The antibody Fv covered a largely acidic patch on a thioesterase from a Planctomycetaceae bacterium, made up of a helix, the loop following it and part of a helix near the C-terminus.

Target sequence: MQSPPRVTTSHQRQFTVAAEDLVSLSPGQLDPVFSTPRLIWHVEETALELLGRYVDDDEVSVGVTVDVAHVAAALQGQEVVCEAQVVHVDGPTVVFHVEARENDRLLLSGVHRRRVVRTARLQNQLERLKNR

Starting design: VH: EVQLQQSGVELVRAGSSVKMSCKASGYDFTLFYINWVKQRPGQGLEWIGYNNAYTGETTYNEKFKGKTTLTVDKSSNTAYMQLRSLTSEDSAVYFCARASYRARWLVINYWGQGTTLTVSS VL: DIQMTQIPSSLSASLGDRVSISCRASQDISFAVNWYQQKPDGTIKLLIYFADMLRSGVPSRFSGSGSGTDYSLTISNLEQEDIATYFCQQGFISPLTFGGGTKLEIK

Predicted starting complex, target first:
Amino acid sequence: MQSPPRVTTSHQRQFTVAAEDLVSLSPGQLDPVFSTPRLIWHVEETALELLGRYVDDDEVSVGVTVDVAHVAAALQGQEVVCEAQVVHVDGPTVVFHVEARENDRLLLSGVHRRRVVRTARLQNQLERLKNR
Amino acid sequence: EVQLQQSGVELVRAGSSVKMSCKASGYDFTLFYINWVKQRPGQGLEWIGYNNAYTGETTYNEKFKGKTTLTVDKSSNTAYMQLRSLTSEDSAVYFCARASYRARWLVINYWGQGTTLTVSS
Amino acid sequence: DIQMTQIPSSLSASLGDRVSISCRASQDISFAVNWYQQKPDGTIKLLIYFADMLRSGVPSRFSGSGSGTDYSLTISNLEQEDIATYFCQQGFISPLTFGGGTKLEIK
């Protein structure tokens, strides 16, 4: 990254909970609810979009850690806003505070770490995996 | 330095086909997408489609399906566009352009110099 | 397809002026707007990506802004070399689409 994001740089991503976001915990007895893995997916996408502004043409960011608490349920059709805010930058590593909310109701919060890598270097590693 | 060197001016008859080239240098060809864009005077820019230079897979603008064939040759770092059944509507400047993903979206970050095509009756 | 409505289609200004070019998308495109400069010789280069990110090597007198459906390119302190046609482009959904262009002239 030629110009890494500053601490406090933030990005938001808004979406409507879709059918593919749901889990059926008790079919016939409970409505499907927004699954934890899909909410984490949306949170990661928010941080990925933020870093997309700052990576070079030949760089990508990869997820390293996700340490979050999913504290409330949501239903299909509800609007959710994910926010990622940079709290630390150390060379190629960027750490985010992340949140997801439906209106005033907190659904998820925590910390997410990403690392910026050269696309060519990562692709070389992937090619070696194919040839194991 | 990233460069996209396009083939020279084409003057062709209506009803024929033409194939133009775009030779890439200064970067790893297989890690980027090659887009093609048409420019007619007074109509601005139209996106034709792209190749994934790693897989060779192509995505076309529906408007240009059947008219164009986009290919890549990884061994020569060259992309090609073939236009068939040429008419005067195909007279334009055609650009190749390199793109990469930034997060989820493609960003065109380098352009070739363009190839002028003139279709005569 | 997403329509990109770009205004004005042409613009005449003096050296040192500040000008703005508007681009409106037919739907929310979530900052996926790029701006290109086409010089009179036909060459095209990327100026700004993701609505407001300045491409490396582009003069800081170029800036972008906007959100949702409405975006703009601003050129401050116009120089002779800024004579060009400027295009916005959405990268949100295939097919990629461009604005109609703005031809900038110095009077």
């Amino acid at each position: 990254m030629q110009s890494p994001p500053r601490v406090t740089t933030s990005h938001q991503r808004q979406f409507t909970v879709a059918a593919e976001d749901l889990v059926s915990l008790s079919p016939g007895q409970l409505d499907p609810v927004f699954s934890t893995p899909r909410l984490i997916w949306h949170v990661e996408e928010t941080a990925l979009e933020l870093l997309g502004r700052y990576v070079d043409d030949d760089e990508v960011s990869v997820g390293v850690t996700v340490d979050v608490a999913h504290v409330a349920a949501a239903l299909q059709g509800q609007e959710v806003v994910c926010e990622a805010q940079v709290v630390h930058v150390d060379g190629p590593t960027v750490v985010f505070h992340v949140e997801a909310r439906e209106n005033d109701r907190l659904l998820l919060s925590g910390v997410h770490r990403r690392r910026v890598v050269r696309t060519a270097r990562l692709q070389n590693q992937l090619e070696r995996l194919k040839n194991r | 330095e990233v460069q996209l060197q396009q083939s020279g001016v084409e003057l062709v008859r209506a009803g024929s086909s033409v194939k133009m080239s775009c030779k890439a240098s200064g970067y790893d060809f297989t890690l980027f997408y090659i887009n093609w864009v048409k420019q007619r005077p007074g109509q601005g820019l139209e996106w034709i489609g792209y190749n994934n230079a790693y897989t060779g897979e192509t995505t076309y603008n529906e408007k240009f399906k059947g008219k164009t064939t986009l290919t890549v040759d990884k061994s020569s770092n060259t992309a090609y566009m073939q236009l068939r059944s040429l008419t005067s509507e195909d007279s334009a400047v055609y650009f190749c352009a390199r793109a990469s993903y930034r997060a989820r979206w493609l960003v065109i970050n380098y352009w070739g110099q363009g190839t002028t095509l003139t279709v005569s009756s | 397809d997403i329509q990109m409505t770009q205004i004005p289609s042409s613009l005449s200004a003096s050296l040192g002026d500040r000008v703005s070019i508007s681009c409106r998308a037919s739907q929310d495109i979530s900052f996926a707007v790029n701006w290109y400069q086409q010089k009179p010789d036909g060459t095209i280069k990327l100026l700004i990506y993701f609505a407001d990110m300045l491409r490396s090597g582009v003069p800081s007198r170029f800036s972008g802004s906007g959100s949702g459906t409405d975006y703009s390119l601003t050129i401050s302190n116009l120089e002779q070399e800024d004579i060009a046609t400027y295009f916005c482009q959405q990268g949100f959904i295939s097919p990629l689409t461009f604005g109609g262009g703005t031809k900038l002239e110095i009077k």

Residues are numbered sequentially along each chain, not by an antibody scheme. All structures, and every gain, loss or tie described here, were computed rather than measured.

At the outset, heavy-chain CDR-H3 lay against target Glu45, Leu48 and Glu49 and reached the loop around Asp57. Light-chain CDR-L2 covered target Arg53 and Tyr54, while CDR-H1 and CDR-H2 met the helix running from Thr119 to Lys130. Each trial altered the best design so far, the baseline.

## Trial 1: Position 31

Heavy-chain L31W, in CDR-H1, had essentially no predicted effect on binding. Leucine had packed against target Thr119, Ala120 and Gln123; tryptophan kept only the latter two, and heavy-chain Tyr54 lost its hydrogen bond to target Lys130. The extra bulk apparently bought nothing, and leucine stayed.

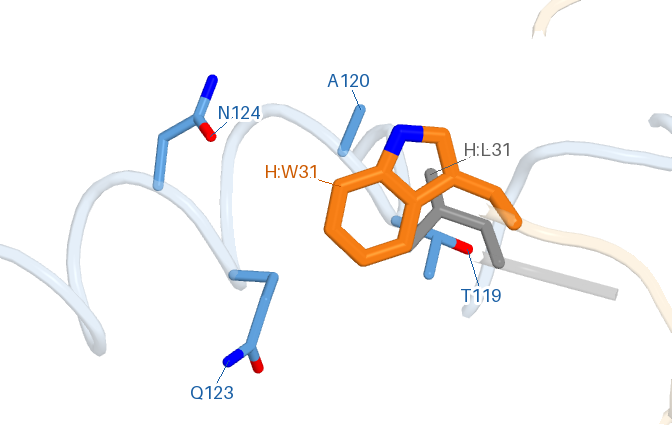
Heavy-chain L31W beside target Thr119, Ala120, Gln123 and Asn124, with the old side chain gray, the new one orange and target residues blue. Here and below, any dashes link polar atoms that lie close in one sampled model; the text counts only contacts that most of the models share.

## Trial 2: Position 53

Light-chain M53K, in CDR-L2, was predicted to destabilize the complex severely. Methionine had rested on target Arg53 and Tyr54, whereas the lysine variant could not be placed reliably. A positive charge beside Arg53 may have been unwelcome in this setting, but no dependable contacts showed why.

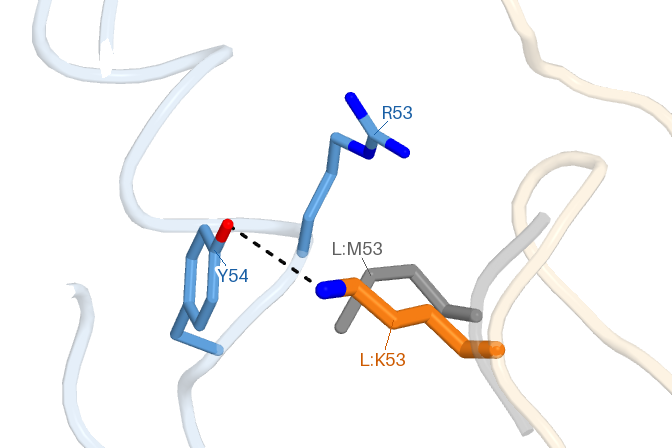
Light-chain M53K with target Arg53 and Tyr54.

## Trial 3: Position 109

For heavy-chain N109H, in CDR-H3, the computed verdict was a loss. Histidine touched target Asp57 as asparagine had, but heavy-chain Arg102 and light-chain Arg55 both lost their salt bridges to that aspartate. The ring probably disturbed this charged cluster, and the starting design remained the baseline.

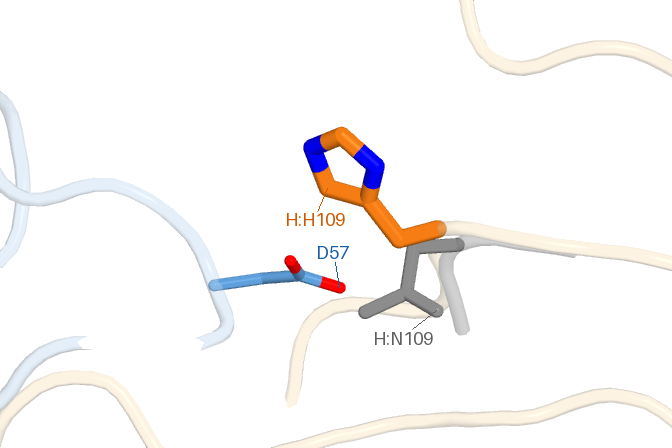
Heavy-chain N109H with target Asp57.

## Trial 4: Position 49

The predicted effect of light-chain Y49D, in the framework, was favorable. Tyrosine had packed against target Arg53 and hydrogen-bonded to its backbone. Aspartate made no persistent contact, but heavy-chain Arg102 now bonded to that backbone, suggesting that removing the ring gave it access. Although heavy-chain contacts with target Thr119 and Lys130 were lost, this became the baseline.

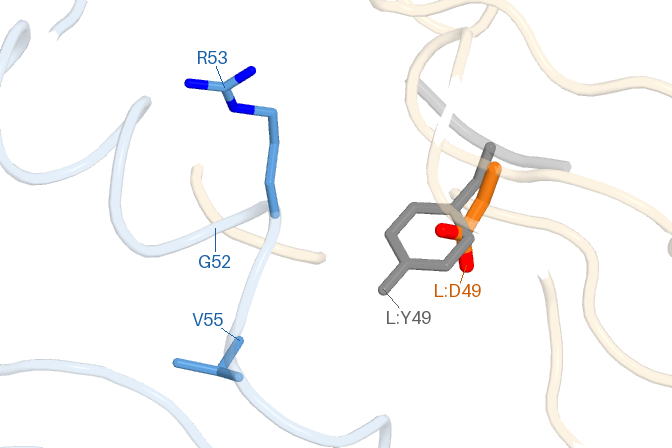
Light-chain Y49D with target Gly52, Arg53 and Val55.

## Trial 5: Position 100

Heavy-chain S100A, in CDR-H3, left the modelled complex about as stable as before. Serine's hydrogen bond to the backbone of target Asp57 gave way to simple packing against that residue. The hydroxyl therefore seemed dispensable, though serine was retained.

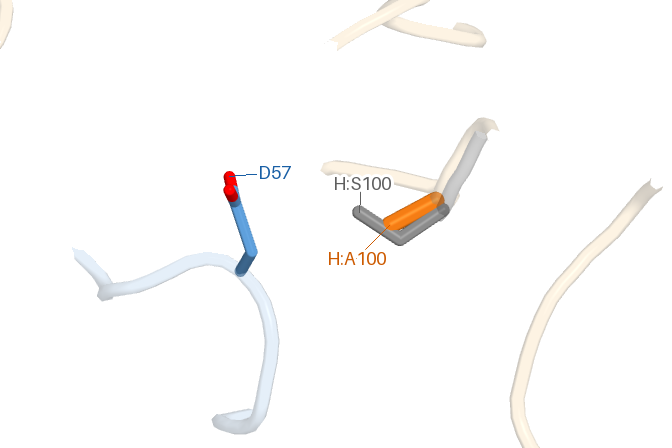
Heavy-chain S100A with target Asp57.

## Trial 6: Position 100

With heavy-chain S100F, the prediction was a large loss. No credible binding pose emerged. A site where serine reached the backbone of target Asp57, and where alanine fitted, probably had no room for a phenyl ring.

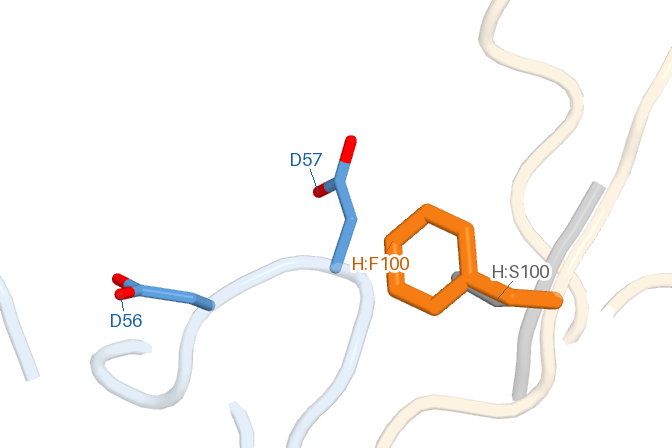
Heavy-chain S100F with target Asp56 and Asp57.

## Trial 7: Positions 31, 32 and 55

Heavy-chain L31I/F32K in CDR-H1, with light-chain R55V in CDR-L2, had a strongly unfavorable predicted effect. In the baseline, these positions respectively touched target Ala120, packed against Asp57 and Asp58, and formed a salt bridge with Asp57. The variant's placement was uncertain. Removing two partners of Asp57 could explain that, but no substitution could be blamed individually.

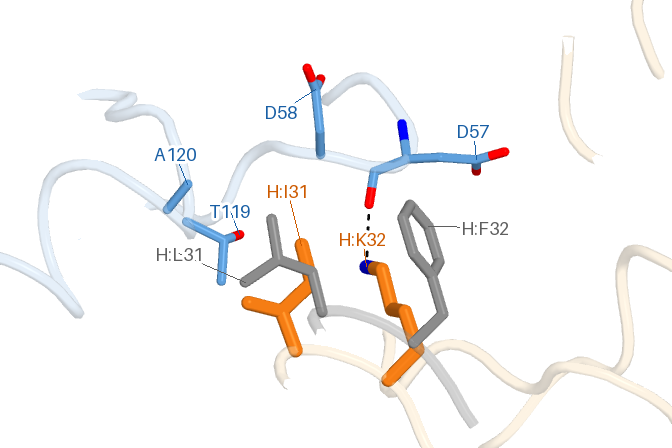
Heavy-chain L31I/F32K with target Asp57, Asp58, Thr119 and Ala120.

## Trial 8: Position 100

Heavy-chain S100D was predicted to weaken the complex greatly, and gave no trustworthy pose. Replacing serine's hydroxyl with a carboxylate beside target Asp57 would invite repulsion. Together with the alanine and phenylalanine results, this suggested a site suited to small, uncharged residues.

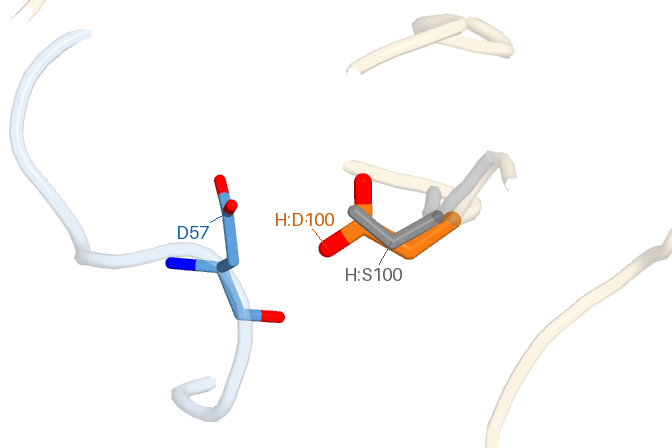
Heavy-chain S100D with target Asp57.

## Trial 9: Positions 102, 109 and 31

The computed verdict on heavy-chain R102N/N109L with light-chain F31W was a large loss, without a reliable pose. Heavy-chain Arg102, in CDR-H3, had bonded to the backbone of target Gly52, Arg53 and Val55 and paired with Asp57, which heavy-chain Asn109 also hydrogen-bonded. Light-chain Phe31, in CDR-L1, had only grazed target His11 and Arg53. Dismantling the polar network was a plausible cause, though not an isolated one.

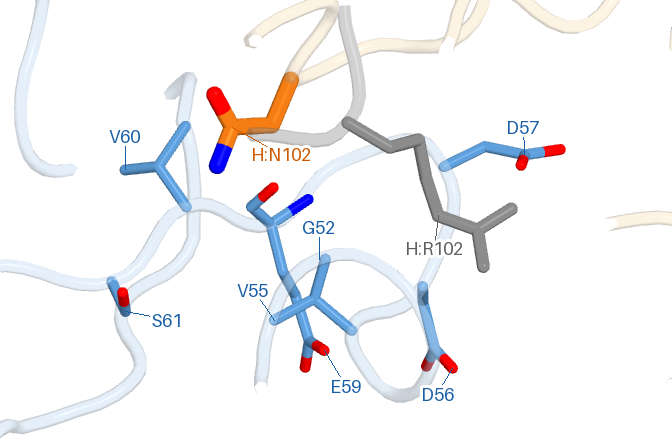
Heavy-chain R102N, laid onto the earlier design's pose, with target Gly52, Val55, Asp56, Asp57, Glu59, Val60 and Ser61.

## Trial 10: Position 103

Heavy-chain A103G, in CDR-H3, had a favorable predicted effect on binding. Alanine had packed against target Leu48, while glycine only brushed Leu48 and Gly52. However, heavy-chain Arg104 gained packing with Leu48, and heavy-chain Leu31 regained target Thr119 and Gln123. Losing the methyl may have let the loop settle against the helix, and the glycine was carried forward.

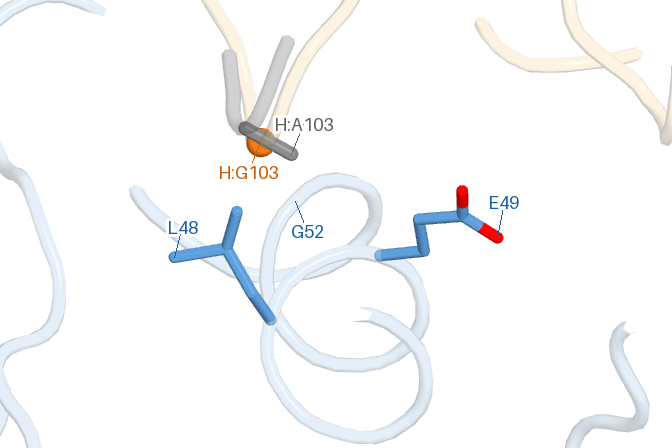
Heavy-chain A103G with target Leu48, Glu49 and Gly52.

## Trial 11: Position 109

Heavy-chain N109Q left the predicted stability essentially unchanged. Glutamine preserved both the hydrogen bond and the packing with target Asp57. Unlike histidine's ring, a longer amide seemed acceptable here, but asparagine stayed.

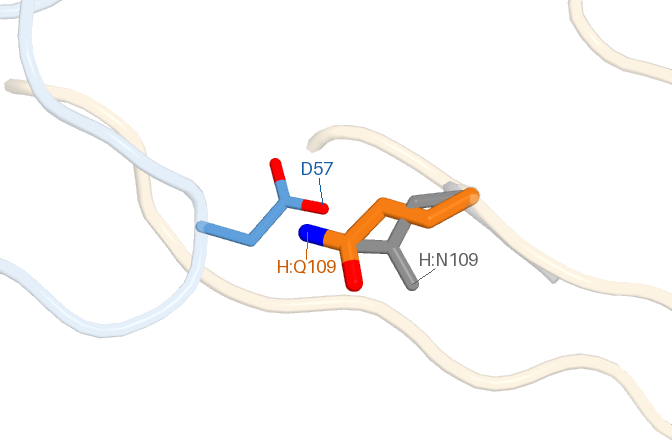
Heavy-chain N109Q with target Asp57.

## Trial 12: Position 54

For heavy-chain Y54K, in CDR-H2, the computed verdict was neutral. Tyrosine had packed against target Gln123 and hydrogen-bonded to Glu127. Lysine formed a salt bridge with Glu127 but gave up the packing and approached target Lys130. These effects plausibly cancelled, and the baseline stood.

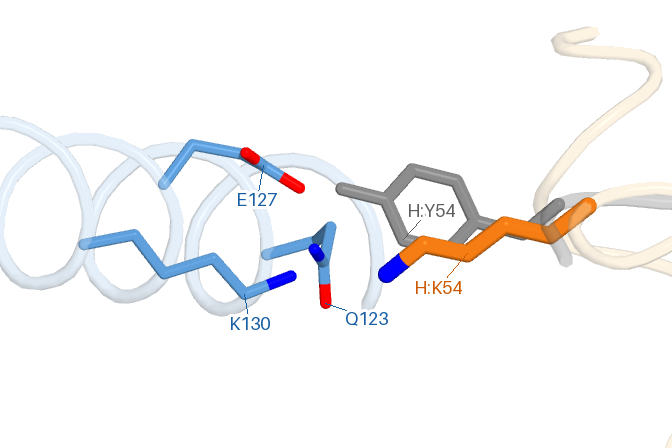
Heavy-chain Y54K with target Gln123, Glu127 and Lys130.

## Trial 13: Positions 32, 102 and 103

The predicted effect of heavy-chain F32R/R102T/G103L was strongly unfavorable, and the binder could not be positioned with confidence. The substitutions removed the ring lying on target Asp57 and Asp58, shortened the arginine that gripped the Gly52–Asp57 stretch, and added bulk near target Leu48. Any of the three could have contributed.

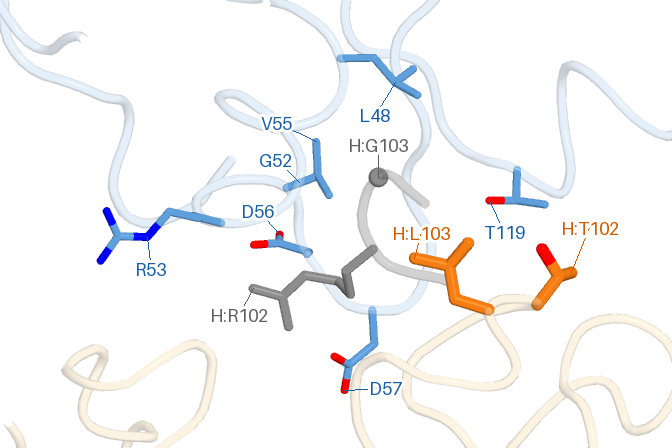
Heavy-chain R102T/G103L, laid onto the earlier design's pose, with target Leu48, Gly52, Arg53, Val55, Asp56, Asp57 and Thr119.

## Trial 14: Positions 31 and 103

Heavy-chain L31S/G103L with light-chain F31L was predicted to destabilize the complex severely, again with no dependable pose. Heavy-chain Leu31 had covered target Thr119, Ala120 and Gln123, and light-chain Phe31 had packed against target Arg53. Both were made smaller, while the leucine at 103 may have crowded target Leu48 and Gly52. Their shares could not be separated.

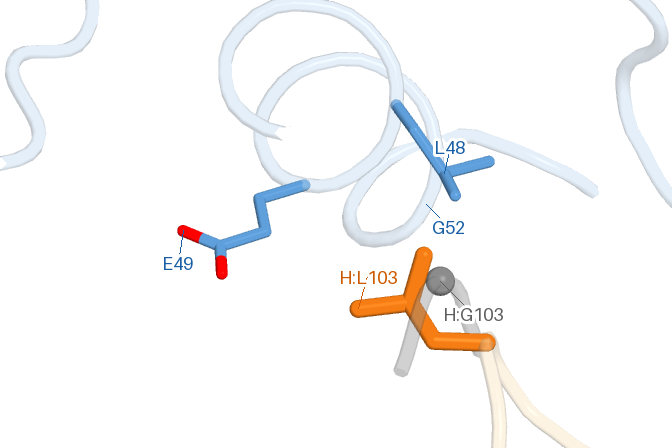
Heavy-chain G103L with target Leu48, Glu49 and Gly52.

## Trial 15: Positions 54, 101 and 53

For heavy-chain Y54K/Y101L with light-chain M53K, the computed verdict was a gain, and all three entered the baseline. Heavy-chain Lys54 again paired with target Glu127 near Lys130, and light-chain Lys53 packed against target Tyr54 as methionine had. Neither residue at heavy-chain 101, in CDR-H3, made lasting contact. Heavy-chain Ser100 and Arg104 gained packing with target Asp57 and Glu49 respectively, while light-chain Asp52 lost its salt bridge to target Arg53.

The contacts did not pinpoint the benefit. Y54K alone had been neutral, and Y101L was never tried alone. M53K had fared very poorly in the starting design, so its effect evidently depended on its surroundings, perhaps including the new light-chain Asp49.

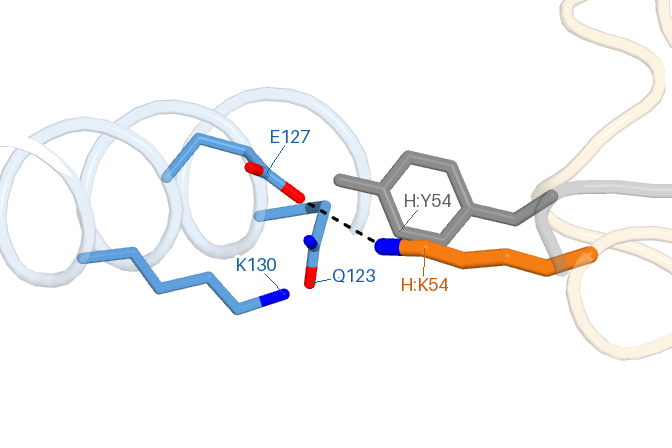
Heavy-chain Y54K with target Gln123, Glu127 and Lys130.

## Trial 16: Positions 31, 103 and 109

Heavy-chain L31I/G103Q/N109H had a strongly unfavorable predicted effect. Isoleucine lost target Gln123, glutamine packed against Leu48, and histidine lacked the hydrogen bond to Asp57. Heavy-chain Arg102 let go of target Gly52, and Ser100 lost its packing with Asp57. Heavy-chain Arg104 gained a salt bridge to target Glu49 but neared Arg13. This suggested a displaced CDR-H3, though only N109H had been shown to be costly alone.

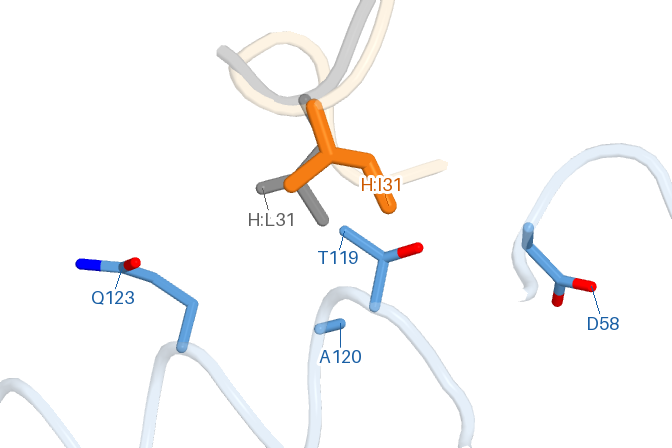
Heavy-chain L31I with target Asp58, Thr119, Ala120 and Gln123.

## Trial 17: Positions 54, 104 and 109

Heavy-chain K54Y/R104G/N109T was predicted to weaken the complex greatly. Tyrosine traded the salt bridge with target Glu127 for a hydrogen bond to Lys130. Glycine, in CDR-H3, gave up arginine's salt bridge to target Glu45 and its packing with Leu48 and Glu49, and threonine scarcely reached Asp57. Since tyrosine and lysine had tied earlier, the CDR-H3 substitutions were the likelier causes.

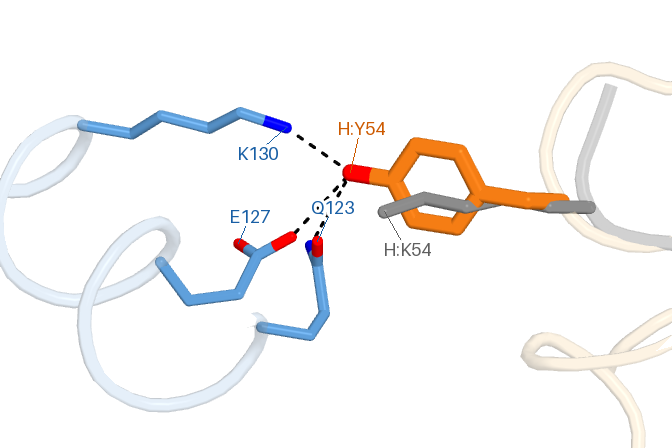
Heavy-chain K54Y with target Gln123, Glu127 and Lys130.

## The design and its target

The best design came from trial 15 and carried heavy-chain Y54K/Y101L/A103G and light-chain Y49D/M53K. It was predicted to bind far better than the start, with a confidently modelled interface.

Its sequence: VH: EVQLQQSGVELVRAGSSVKMSCKASGYDFTLFYINWVKQRPGQGLEWIGYNNAKTGETTYNEKFKGKTTLTVDKSSNTAYMQLRSLTSEDSAVYFCARASLRGRWLVINYWGQGTTLTVSS VL: DIQMTQIPSSLSASLGDRVSISCRASQDISFAVNWYQQKPDGTIKLLIDFADKLRSGVPSRFSGSGSGTDYSLTISNLEQEDIATYFCQQGFISPLTFGGGTKLEIK

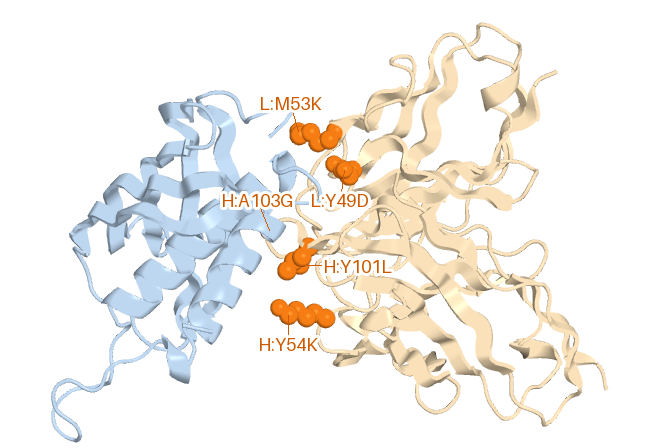
The whole final complex, with the target pale blue, the binder pale orange and side chains that differ from the start as orange spheres.

The predictions favored a binder built around target Asp57. Heavy-chain Arg98 and Arg102 and light-chain Arg55 supplied salt bridges, supported by an amide at heavy-chain 109, a small uncharged residue at 100 and the ring of heavy-chain Phe32. Arg102 also bonded to the target backbone, apparently helped by replacing light-chain Tyr49 with aspartate, even though that charge ended up near Asp57.

Along the helix bearing target Glu45, Leu48 and Glu49, the best model had glycine at heavy-chain 103, followed by arginine for charge pairing and tryptophan for packing. Light-chain Phe31 and Phe50 covered target Arg53. The C-terminal helix seemed more tolerant, accepting leucine or tryptophan at heavy-chain 31 and tyrosine or lysine at 54.

The predictions argued against bulk or negative charge at heavy-chain 100, histidine at 109, and lysine at light-chain 53 without accompanying changes. Combinations that enlarged heavy-chain 103 or removed the interface arginines also fared badly, though those substitutions were never isolated.